Researcher: The target is histamine N-methyltransferase from Holothuria leucospilota: MPIKYLEDSPSHYWKSHRAYRNNFYQCSHLCDIGQENFQRKVVEVLQKMDSLKILGIGSGKGELDCVNIRRMLTHFSHIDNTVVEPSIEAIQAYKSLISQRSPEHVTSLWHKETFQQYWRRRQSIGATNKFHFISAVHSLYYADKDGKSLGYLIDLLEKDGVMFIVIQNENSGLINLFSEFAEYFRHHPNNPSKLHTTSKVLKYLNEDGRVAHEVIRGRHQIDITSCFESESSEGSLTLDFLTNVIDFKSTVSSDILQLFLNYMKTPNCSEILSDGRIIFQEKWDAVIVRRK

The starting minibinder is: SRYEEQLEYLESLRSKVKGKNPELEEKMERYMEALKKVVESSGSDREEAEKEAKERSDEFFDAALDLYDQGELDEPLVHQLMHVEEM

In silico complex, binder last:
């Protein structure tokens, strides 16, 4: 039976995403660092100007980009928005979203390609334009092992520009889970066992003399207690979201499912509260990079 | 506020939802009314209004996803509607 992934069914993606969100425990909403932190650490740091040039790398369907663009429009009258995203379906969704959300003060340029392809194309045509703000939200996971993509991104950043990176921490329960079960995920379209994490990004940034950085440690705590209930549709959908697999509980054998669930309860993944609730510890970091 | 931004955004989507399904339109209206209550409330009244808004949003989004599954809403519209939860 072929494994089906969430990207194969938008309806299943949305239902599983809502189940996941409904189980947030004391964590911030989906805004990665929140409006106050974004204003203080990004918007207020940027040089005042009429038109802000921004670059979005691997922006997907534009969900966070559109939120952050609205935040920037409180201080800038116009946004020149360049998007590098390989999925045409994601680009079409993002176009639809931004035209609805911010129709009058954003001019967008769309590049259907990977960042590596975009970089090579820029070199081939001698492009020299730079950006005041660069966003890489959950998109650096597949950077090459010597960190060249980070170097290219810093090259694209204006002096005093800001790069905003959101990435999984190396101690995240999700990273630990996928590492423990790497054999079962080795053919996953976005093989999570090979994800770049905060420590690799910071190592590169500490070695690069052109930038300073600040880390905002984030936590997304999710109540996964219902995942252990045999007849809970909410628990089943939450598992689907965490694994990116449609109908995960019925896709894996009962033996594999039990091993997976048992590992999710360990301290590598969760904290068990005094009332018995099992709180999964997903850890995301925001790395705010400033070009000197 | 976050709730005011959500309400304004939903208002901008009204024309795209109009005529799609009477029950969906009614649920959208009830959700927007609940959001207005949150904006107008403070203290313990606000917490109760927020709970009601959450309930109305679940009813609205569940209906939207059902219509999508039935082929009555397209994916760009569903994505625009679900974006409210990202705000």
């Amino acid at each position: 039976m072929p494994i089906k992934y969430l990207e194969d069914s938008p309806s299943h993606y949305w239902k599983s995403h809502r189940a996941y969100r409904n189980n947030f425990y004391q964590c911030s909403h989906l805004c990665d660092i929140g409006q106050e932190n974004f204003q203080r650490k990004v918007v207020e740091v940027l040089q005042k100007m009429d038109s802000l040039k921004i670059l979005g790398i691997g922006s997907g369907k534009g969900e966070l980009d559109c939120v952050n663009i609205r935040r920037m429009l409180t201080h800038f009258s116009h946004i020149d928005n360049t998007v590098v995203e390989p999925s045409i379906e994601a680009i079409q969704a993002y176009k639809s979203l931004i035209s609805q959300r911010s129709p009058e003060h954003v001019t967008s340029l769309w590049h259907k390609e990977t960042f590596q392809q975009y970089w090579r194309r820029r070199q081939s045509i001698g492009a020299t334009n730079k950006f005041h703000f660069i966003s890489a939200v959950h998109s650096l996971y597949y950077a090459d092992k010597d960190g060249k993509s980070l170097g290219y991104l810093i090259d694209l950043l204006e002096k005093d520009g800001v790069m905003f990176i959101v990435i999984q921490n190396e101690n995240s329960g999700l990273i630990n889970l996928f590492s423990e079960f790497a054999e079962y995920f080795r053919h996953h379209p976005n093989n999570p066992s090979k994800l770049h994490t905060t420590s690799k990004v910071l190592k590169y940034l500490n070695e690069d003399g052109r930038v300073a950085h600040e880390v905002i440690r984030g936590r997304h705590q999710i109540d996964i207690t219902s995942c252990f209930e045999s007849e809970s549709s909410e628990g089943s959908l939450t598992l689907d979201f965490l694994t990116n697999v449609i109908d995960f509980k019925s896709t894996v054998s009962s033996d594999i499912l039990q091993l997976f669930l048992n590992y999710m309860k360990t301290p590598n993944c969760s904290e068990i509260l005094s009332d018995g609730r099992i709180i999964f510890q997903e850890k995301w970091d925001a790395v705010i990079v400033r070009r000197k | 506020s976050r709730y005011e931004e959500q309400l304004e955004y939903l208002e901008s989507l009204r024309s795209k939802v109009k005529g799609k399904n009477p029950e969906l339109e009614e649920k959208m209206e009830r959700y927007m009314e609940a959001l207005k209550k949150v904006v107008e409330s403070s203290g313990s009244d606000r917490e109760e209004a927020e709970k009601e808004a959450k309930e109305r949003s679940d009813e609205f989004f569940d209906a939207a996803l059902d219509l999508y599954d039935q082929g009555e809403l397209d994916e760009p519209l569903v994505h625009q509607l679900m974006h409210v939860e990202e705000m």

Modeller: Every structure and binding effect here is a computational prediction, not an experimental measurement.

Researcher: Is predicted binding tighter or looser after M82N?

Modeller: Much looser, so the starting design remains our baseline. Met82, on binder helix 4, rests against the target's Trp14 and Arg18. The mutant has no reliable docked position, so its contacts are unknown. Asparagine is probably too short and polar to replace methionine against an aromatic ring.

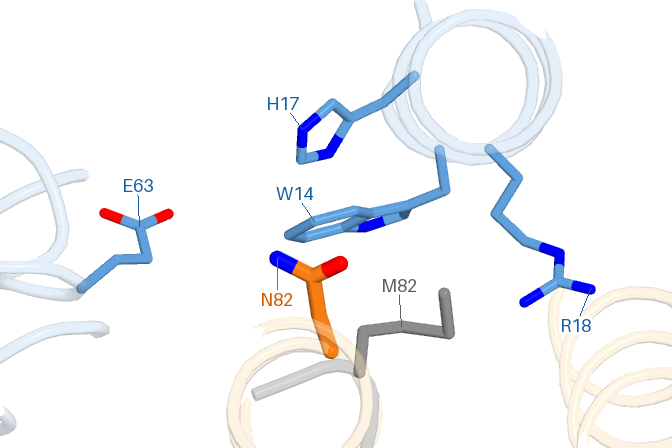
M82N overlaid on the baseline pose, with the old side chain gray, the new one orange, and target Trp14, His17, Arg18 and Glu63 blue. Here and below, any dashes link polar atoms that lie close in one sampled model; the text goes by what most predictions agree on, which may be fewer bonds.

Researcher: Is the L65E+E85Q mutant a weaker or stronger partner for the target?

Modeller: Far weaker, by prediction, and neither edit is kept. Leu65, on binder helix 3, lies against target Trp14 and Lys15. Glu85, on helix 4, forms a salt bridge with target Arg18 and a backbone hydrogen bond with Arg21. The mutant cannot be placed with confidence. Putting a charge beside the tryptophan or removing the salt bridge could each be responsible.

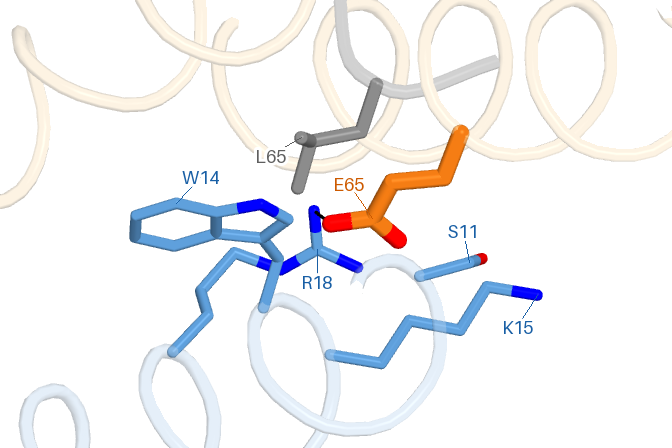
L65E beside target Ser11, Trp14, Lys15 and Arg18.

Researcher: Is binding preserved in the D62E+L65M mutant?

Modeller: No, it is predicted to fall sharply, and the baseline stands. On binder helix 3, Asp62 pairs with target Arg18, a turn away from where Leu65 meets target Trp14 and Lys15. Both edits keep the general chemistry, yet no dependable complex emerges. Longer, more flexible side chains may fit poorly here, though neither edit can be singled out.

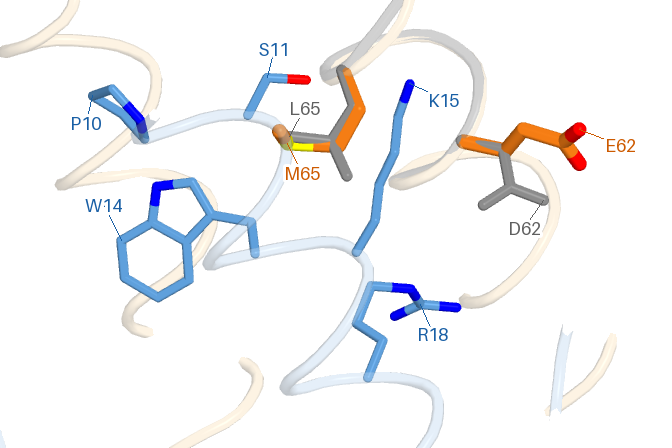
D62E+L65M overlaid on the baseline pose, with target Pro10, Ser11, Trp14, Lys15 and Arg18.

Researcher: Tighter or looser binding after Y68F+E86M?

Modeller: Tighter, as modelled, and this becomes the baseline. On binder helix 3, Phe68 touches target Pro10 and Ser11 just as tyrosine does, suggesting the hydroxyl is dispensable. On helix 4, Met86 keeps glutamate's contact with target Glu63. Binder His83 gains a hydrogen bond to that same Glu63, while binder Glu85 loses its packing against target Arg18. The improvement could come from either edit or both.

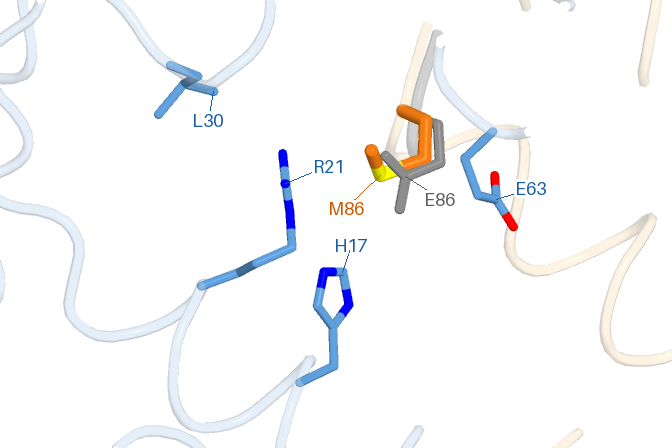
E86M beside target His17, Arg21, Leu30 and Glu63.

Researcher: Does M86D make a weaker or stronger partner?

Modeller: Stronger, the prediction suggests, so Asp86 is carried forward with Phe68. Like methionine, it sits against target Glu63. Binder His83 loses its hydrogen bond to that residue and gains packing against target Arg101. The contacts don't explain why an acid is favored next to another acid, but the result argues against position 86 needing a hydrophobic side chain.

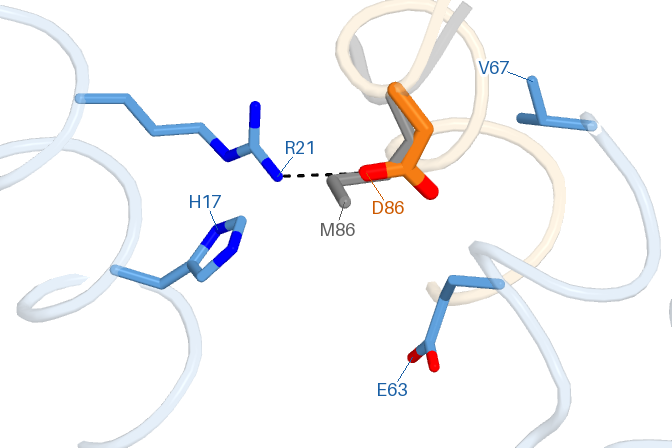
M86D beside target His17, Arg21, Glu63 and Val67.

Researcher: Is binding preserved with Q80Y?

Modeller: No, computed binding is greatly reduced, so Gln80 stays. From binder helix 4, it hydrogen-bonds to both the backbone and side chain of target Ser96 and leans on Gln100. The mutant has no convincing bound arrangement. A bulky, rigid tyrosine probably cannot reproduce the bonds made by glutamine's amide.

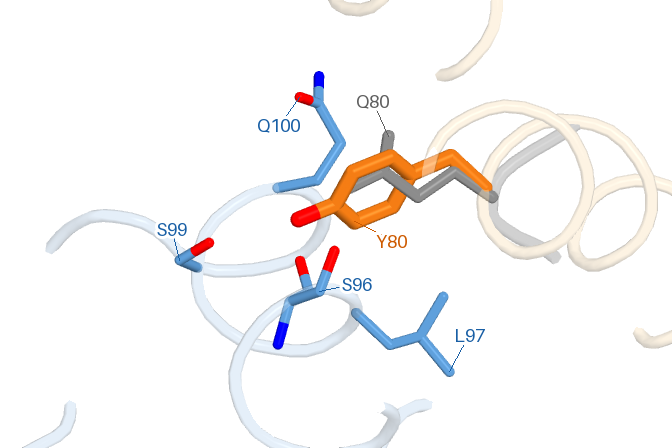
Q80Y overlaid on the baseline pose, with target Ser96, Leu97, Ser99 and Gln100.

Researcher: Tighter or looser after H79F?

Modeller: Far looser in the prediction, leaving the baseline unchanged. His79, on binder helix 4, nestles among target Trp14, Lys61, Glu63, Ala93 and Leu97, and hydrogen-bonds to Glu63. With phenylalanine, the binder's placement is uncertain. The new ring lacks histidine's nitrogens, which this partly polar site seems to need.

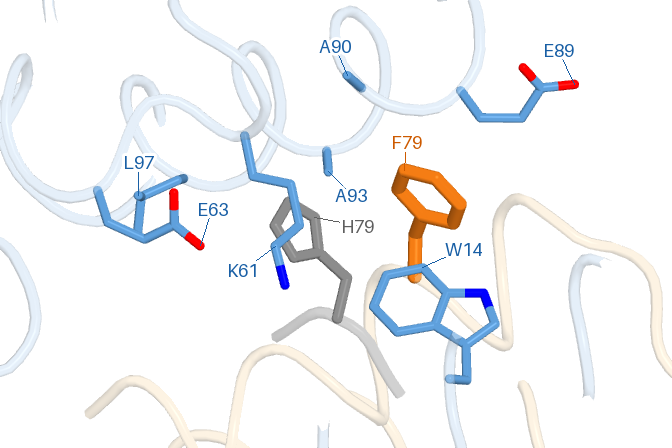
H79F among target Trp14, Lys61, Glu63, Glu89, Ala90, Ala93 and Leu97.

Researcher: Is the F61D mutant a weaker or stronger partner?

Modeller: Much weaker, as computed, and the edit is dropped. Phe61, on binder helix 3, lies against target Arg18. Aspartate could in principle pair with arginine, but no trustworthy pose results. It removes nonpolar surface and adds charge near the binder's Asp58, Asp62 and Glu85, which already engage that arginine, so packing is probably worth more here than another acid.

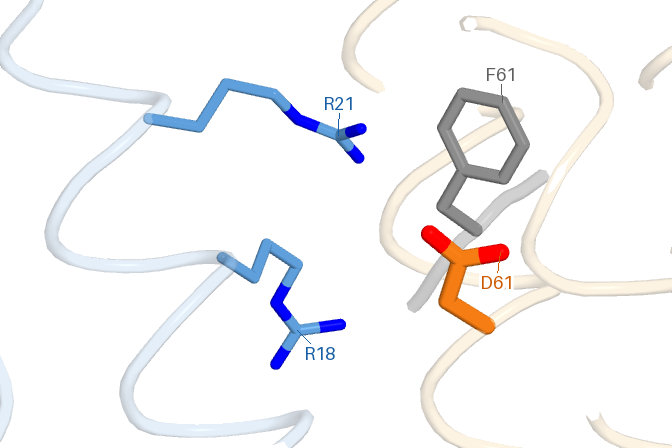
F61D beside target Arg18 and Arg21.

Researcher: Is binding preserved with F61M?

Modeller: Preserved and improved, by prediction, so Met61 joins the baseline. It contacts target Arg18 as phenylalanine does. Taken with the aspartate mutant, this suggests a need for a nonpolar side chain, though not necessarily a ring. Flexible methionine may follow the arginine's shape better, but the contacts alone show no difference.

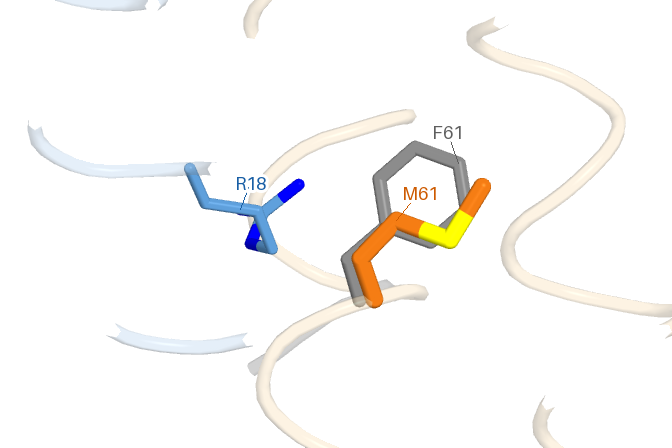
F61M beside target Arg18.

Researcher: Tighter or looser after D69F?

Modeller: Much looser, as modelled, so the baseline keeps Asp69. This residue on binder helix 3 hydrogen-bonds to target Ser11 and forms a salt bridge with Lys15. The mutant cannot be docked reliably. Phenylalanine's side chain can make neither interaction, and its bulk may also crowd this polar spot.

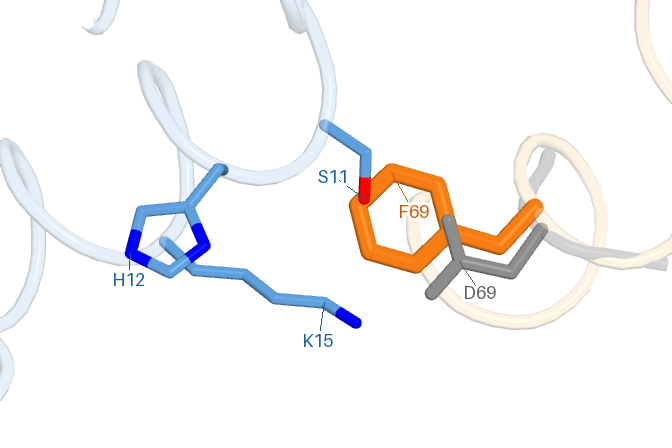
D69F overlaid on the baseline pose, with target Ser11, His12 and Lys15.

Researcher: Does D69S give a weaker or stronger partner?

Modeller: Weaker, it appears from the prediction, and Asp69 again stays. Serine only grazes target Ser11 and Lys15. Elsewhere, binder Glu5 gains a salt bridge with target Arg70, and binder His83 loses its packing against target Arg101. Both replacements at position 69 point to the value of aspartate's charge and reach, with polarity alone seemingly insufficient.

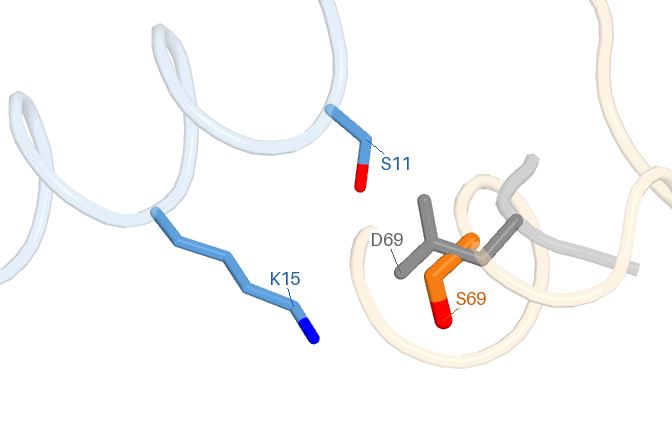
D69S beside target Ser11 and Lys15.

Researcher: Is binding preserved in the L65I mutant?

Modeller: Yes, and predicted to improve, making this the baseline. Binder Ile65 keeps leucine's contacts with target Trp14 and Lys15. Meanwhile, binder His79 switches its hydrogen bond from target Glu63 to the backbone of target Lys61, and loses contact with Trp14. Isoleucine branches closer to the backbone and may fit this surface better. The glutamate and methionine mutants are consistent with a preference for a branched hydrophobic residue, though each carries a second edit.

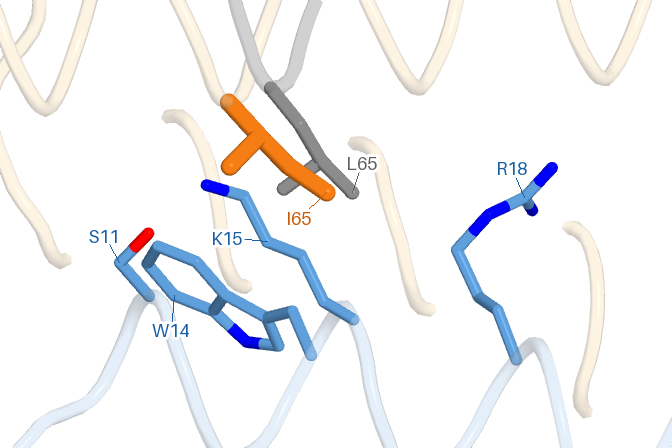
L65I beside target Ser11, Trp14, Lys15 and Arg18.

Researcher: Tighter or looser after M87Q?

Modeller: Looser, as computed, so Met87 is retained. It sits in the loop at the binder's end, against target Arg101. Glutamine instead hydrogen-bonds to target Arg70. The binder also loses the salt bridges from Asp69 to target Lys15 and from Glu75 to target Lys61, plus the hydrogen bond from His83 to target Arg101. Methionine's packing may help seat the wider interface.

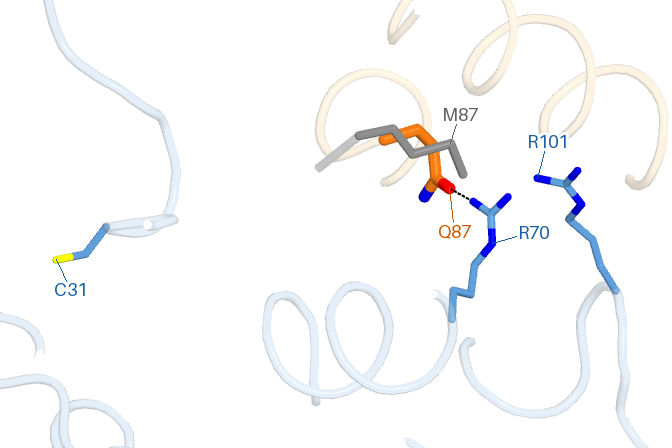
M87Q beside target Cys31, Arg70 and Arg101.

Researcher: Is the E75N mutant a weaker or stronger partner?

Modeller: Weaker in the prediction, and the baseline holds. Glu75, on binder helix 4, touches target Pro10 and Trp14 and forms a salt bridge with Lys61. Asparagine trades these for a hydrogen bond to Trp14. Binder Ile65 gains contact with target Arg18, while binder His79 regains target Trp14 and moves its hydrogen bond back from Lys61 to Glu63. These changes apparently don't make up for losing the longer, charged side chain.

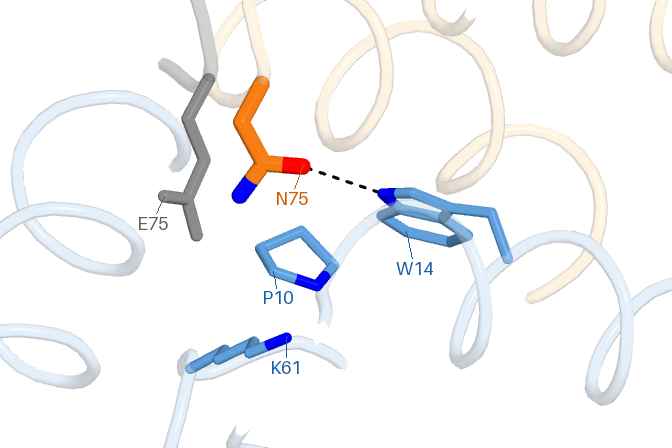
E75N beside target Pro10, Trp14 and Lys61.

Researcher: Is binding preserved when H79F is made on the current baseline?

Modeller: No, predicted binding drops steeply, so His79 stays. Phenylalanine still touches target Lys61 but loses the hydrogen bond to its backbone, and meets target Glu89 and Ala90 in place of Glu63, Ala93 and Leu97. Binder Glu75 loses its salt bridge, binder Gln80 loses contact with target Gln100, and binder Asp86 comes close to the like charge of target Glu63. A new salt bridge from binder Glu5 to target Arg70 seems not to compensate. Histidine's hydrogen bonding probably helps hold the ring in its site.

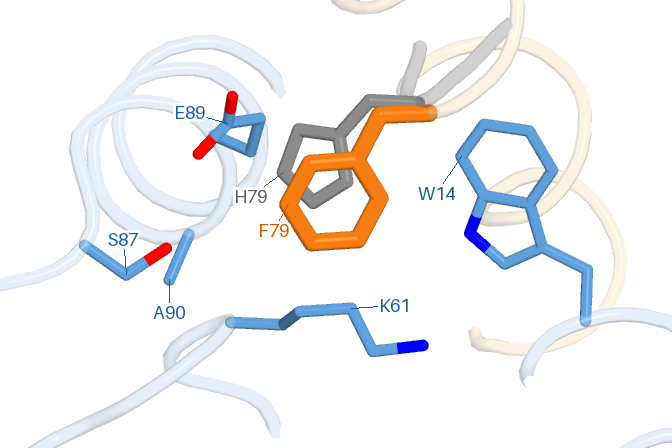
H79F with the baseline binder overlaid on the mutant pose, showing target Trp14, Lys61, Ser87, Glu89 and Ala90.

Researcher: Which design is best overall?

Modeller: The one carrying F61M+L65I+Y68F+E86D relative to the start, which it is predicted to far surpass in binding: SRYEEQLEYLESLRSKVKGKNPELEEKMERYMEALKKVVESSGSDREEAEKEAKERSDEFMDAAIDLFDQGELDEPLVHQLMHVEDM

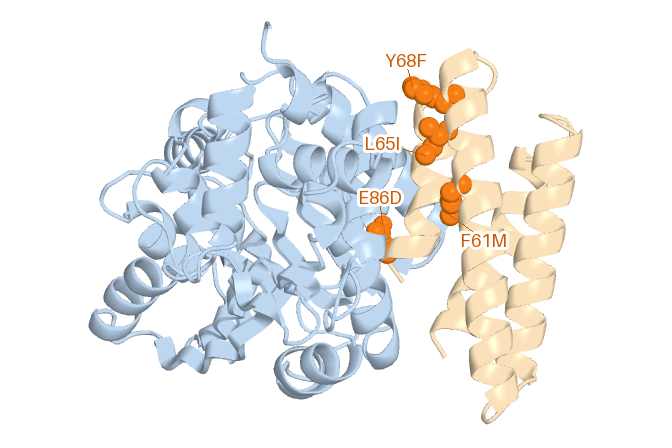
The whole final complex, with the target pale blue, the binder pale orange, and side chains that differ from the start as orange spheres.

Researcher: What does this target want from a binder?

Modeller: The predictions favor nonpolar packing bordered by specific polar contacts, mostly from binder helices 3 and 4. The binder's Met61, Ile65, Phe68 and Met82 cover the target patch formed by Pro10, Ser11, Trp14, Lys15 and Arg18. Shape seems to matter, with flexible methionine preferred at 61 and isoleucine at 65, while the benefit of Phe68 alone is unresolved.

Around that patch, binder acids meet target bases: Asp69 with Lys15, Glu75 with Lys61, and Asp58 and Glu85 with Arg18. The binder also does best with hydrogen-bonding histidine at 79, glutamine at 80 facing target Ser96, aspartate rather than methionine at 86, and methionine at 87 against target Arg101. Its His83 and helix 1 add contacts around target Gln100 and Arg101, though no edit probes them.

The predictions argue against short polar or charged residues at binder positions 61 and 82, phenylalanine at 69 or 79, tyrosine at 80, glutamine at 87, and giving up the negative charge at 69 or 75.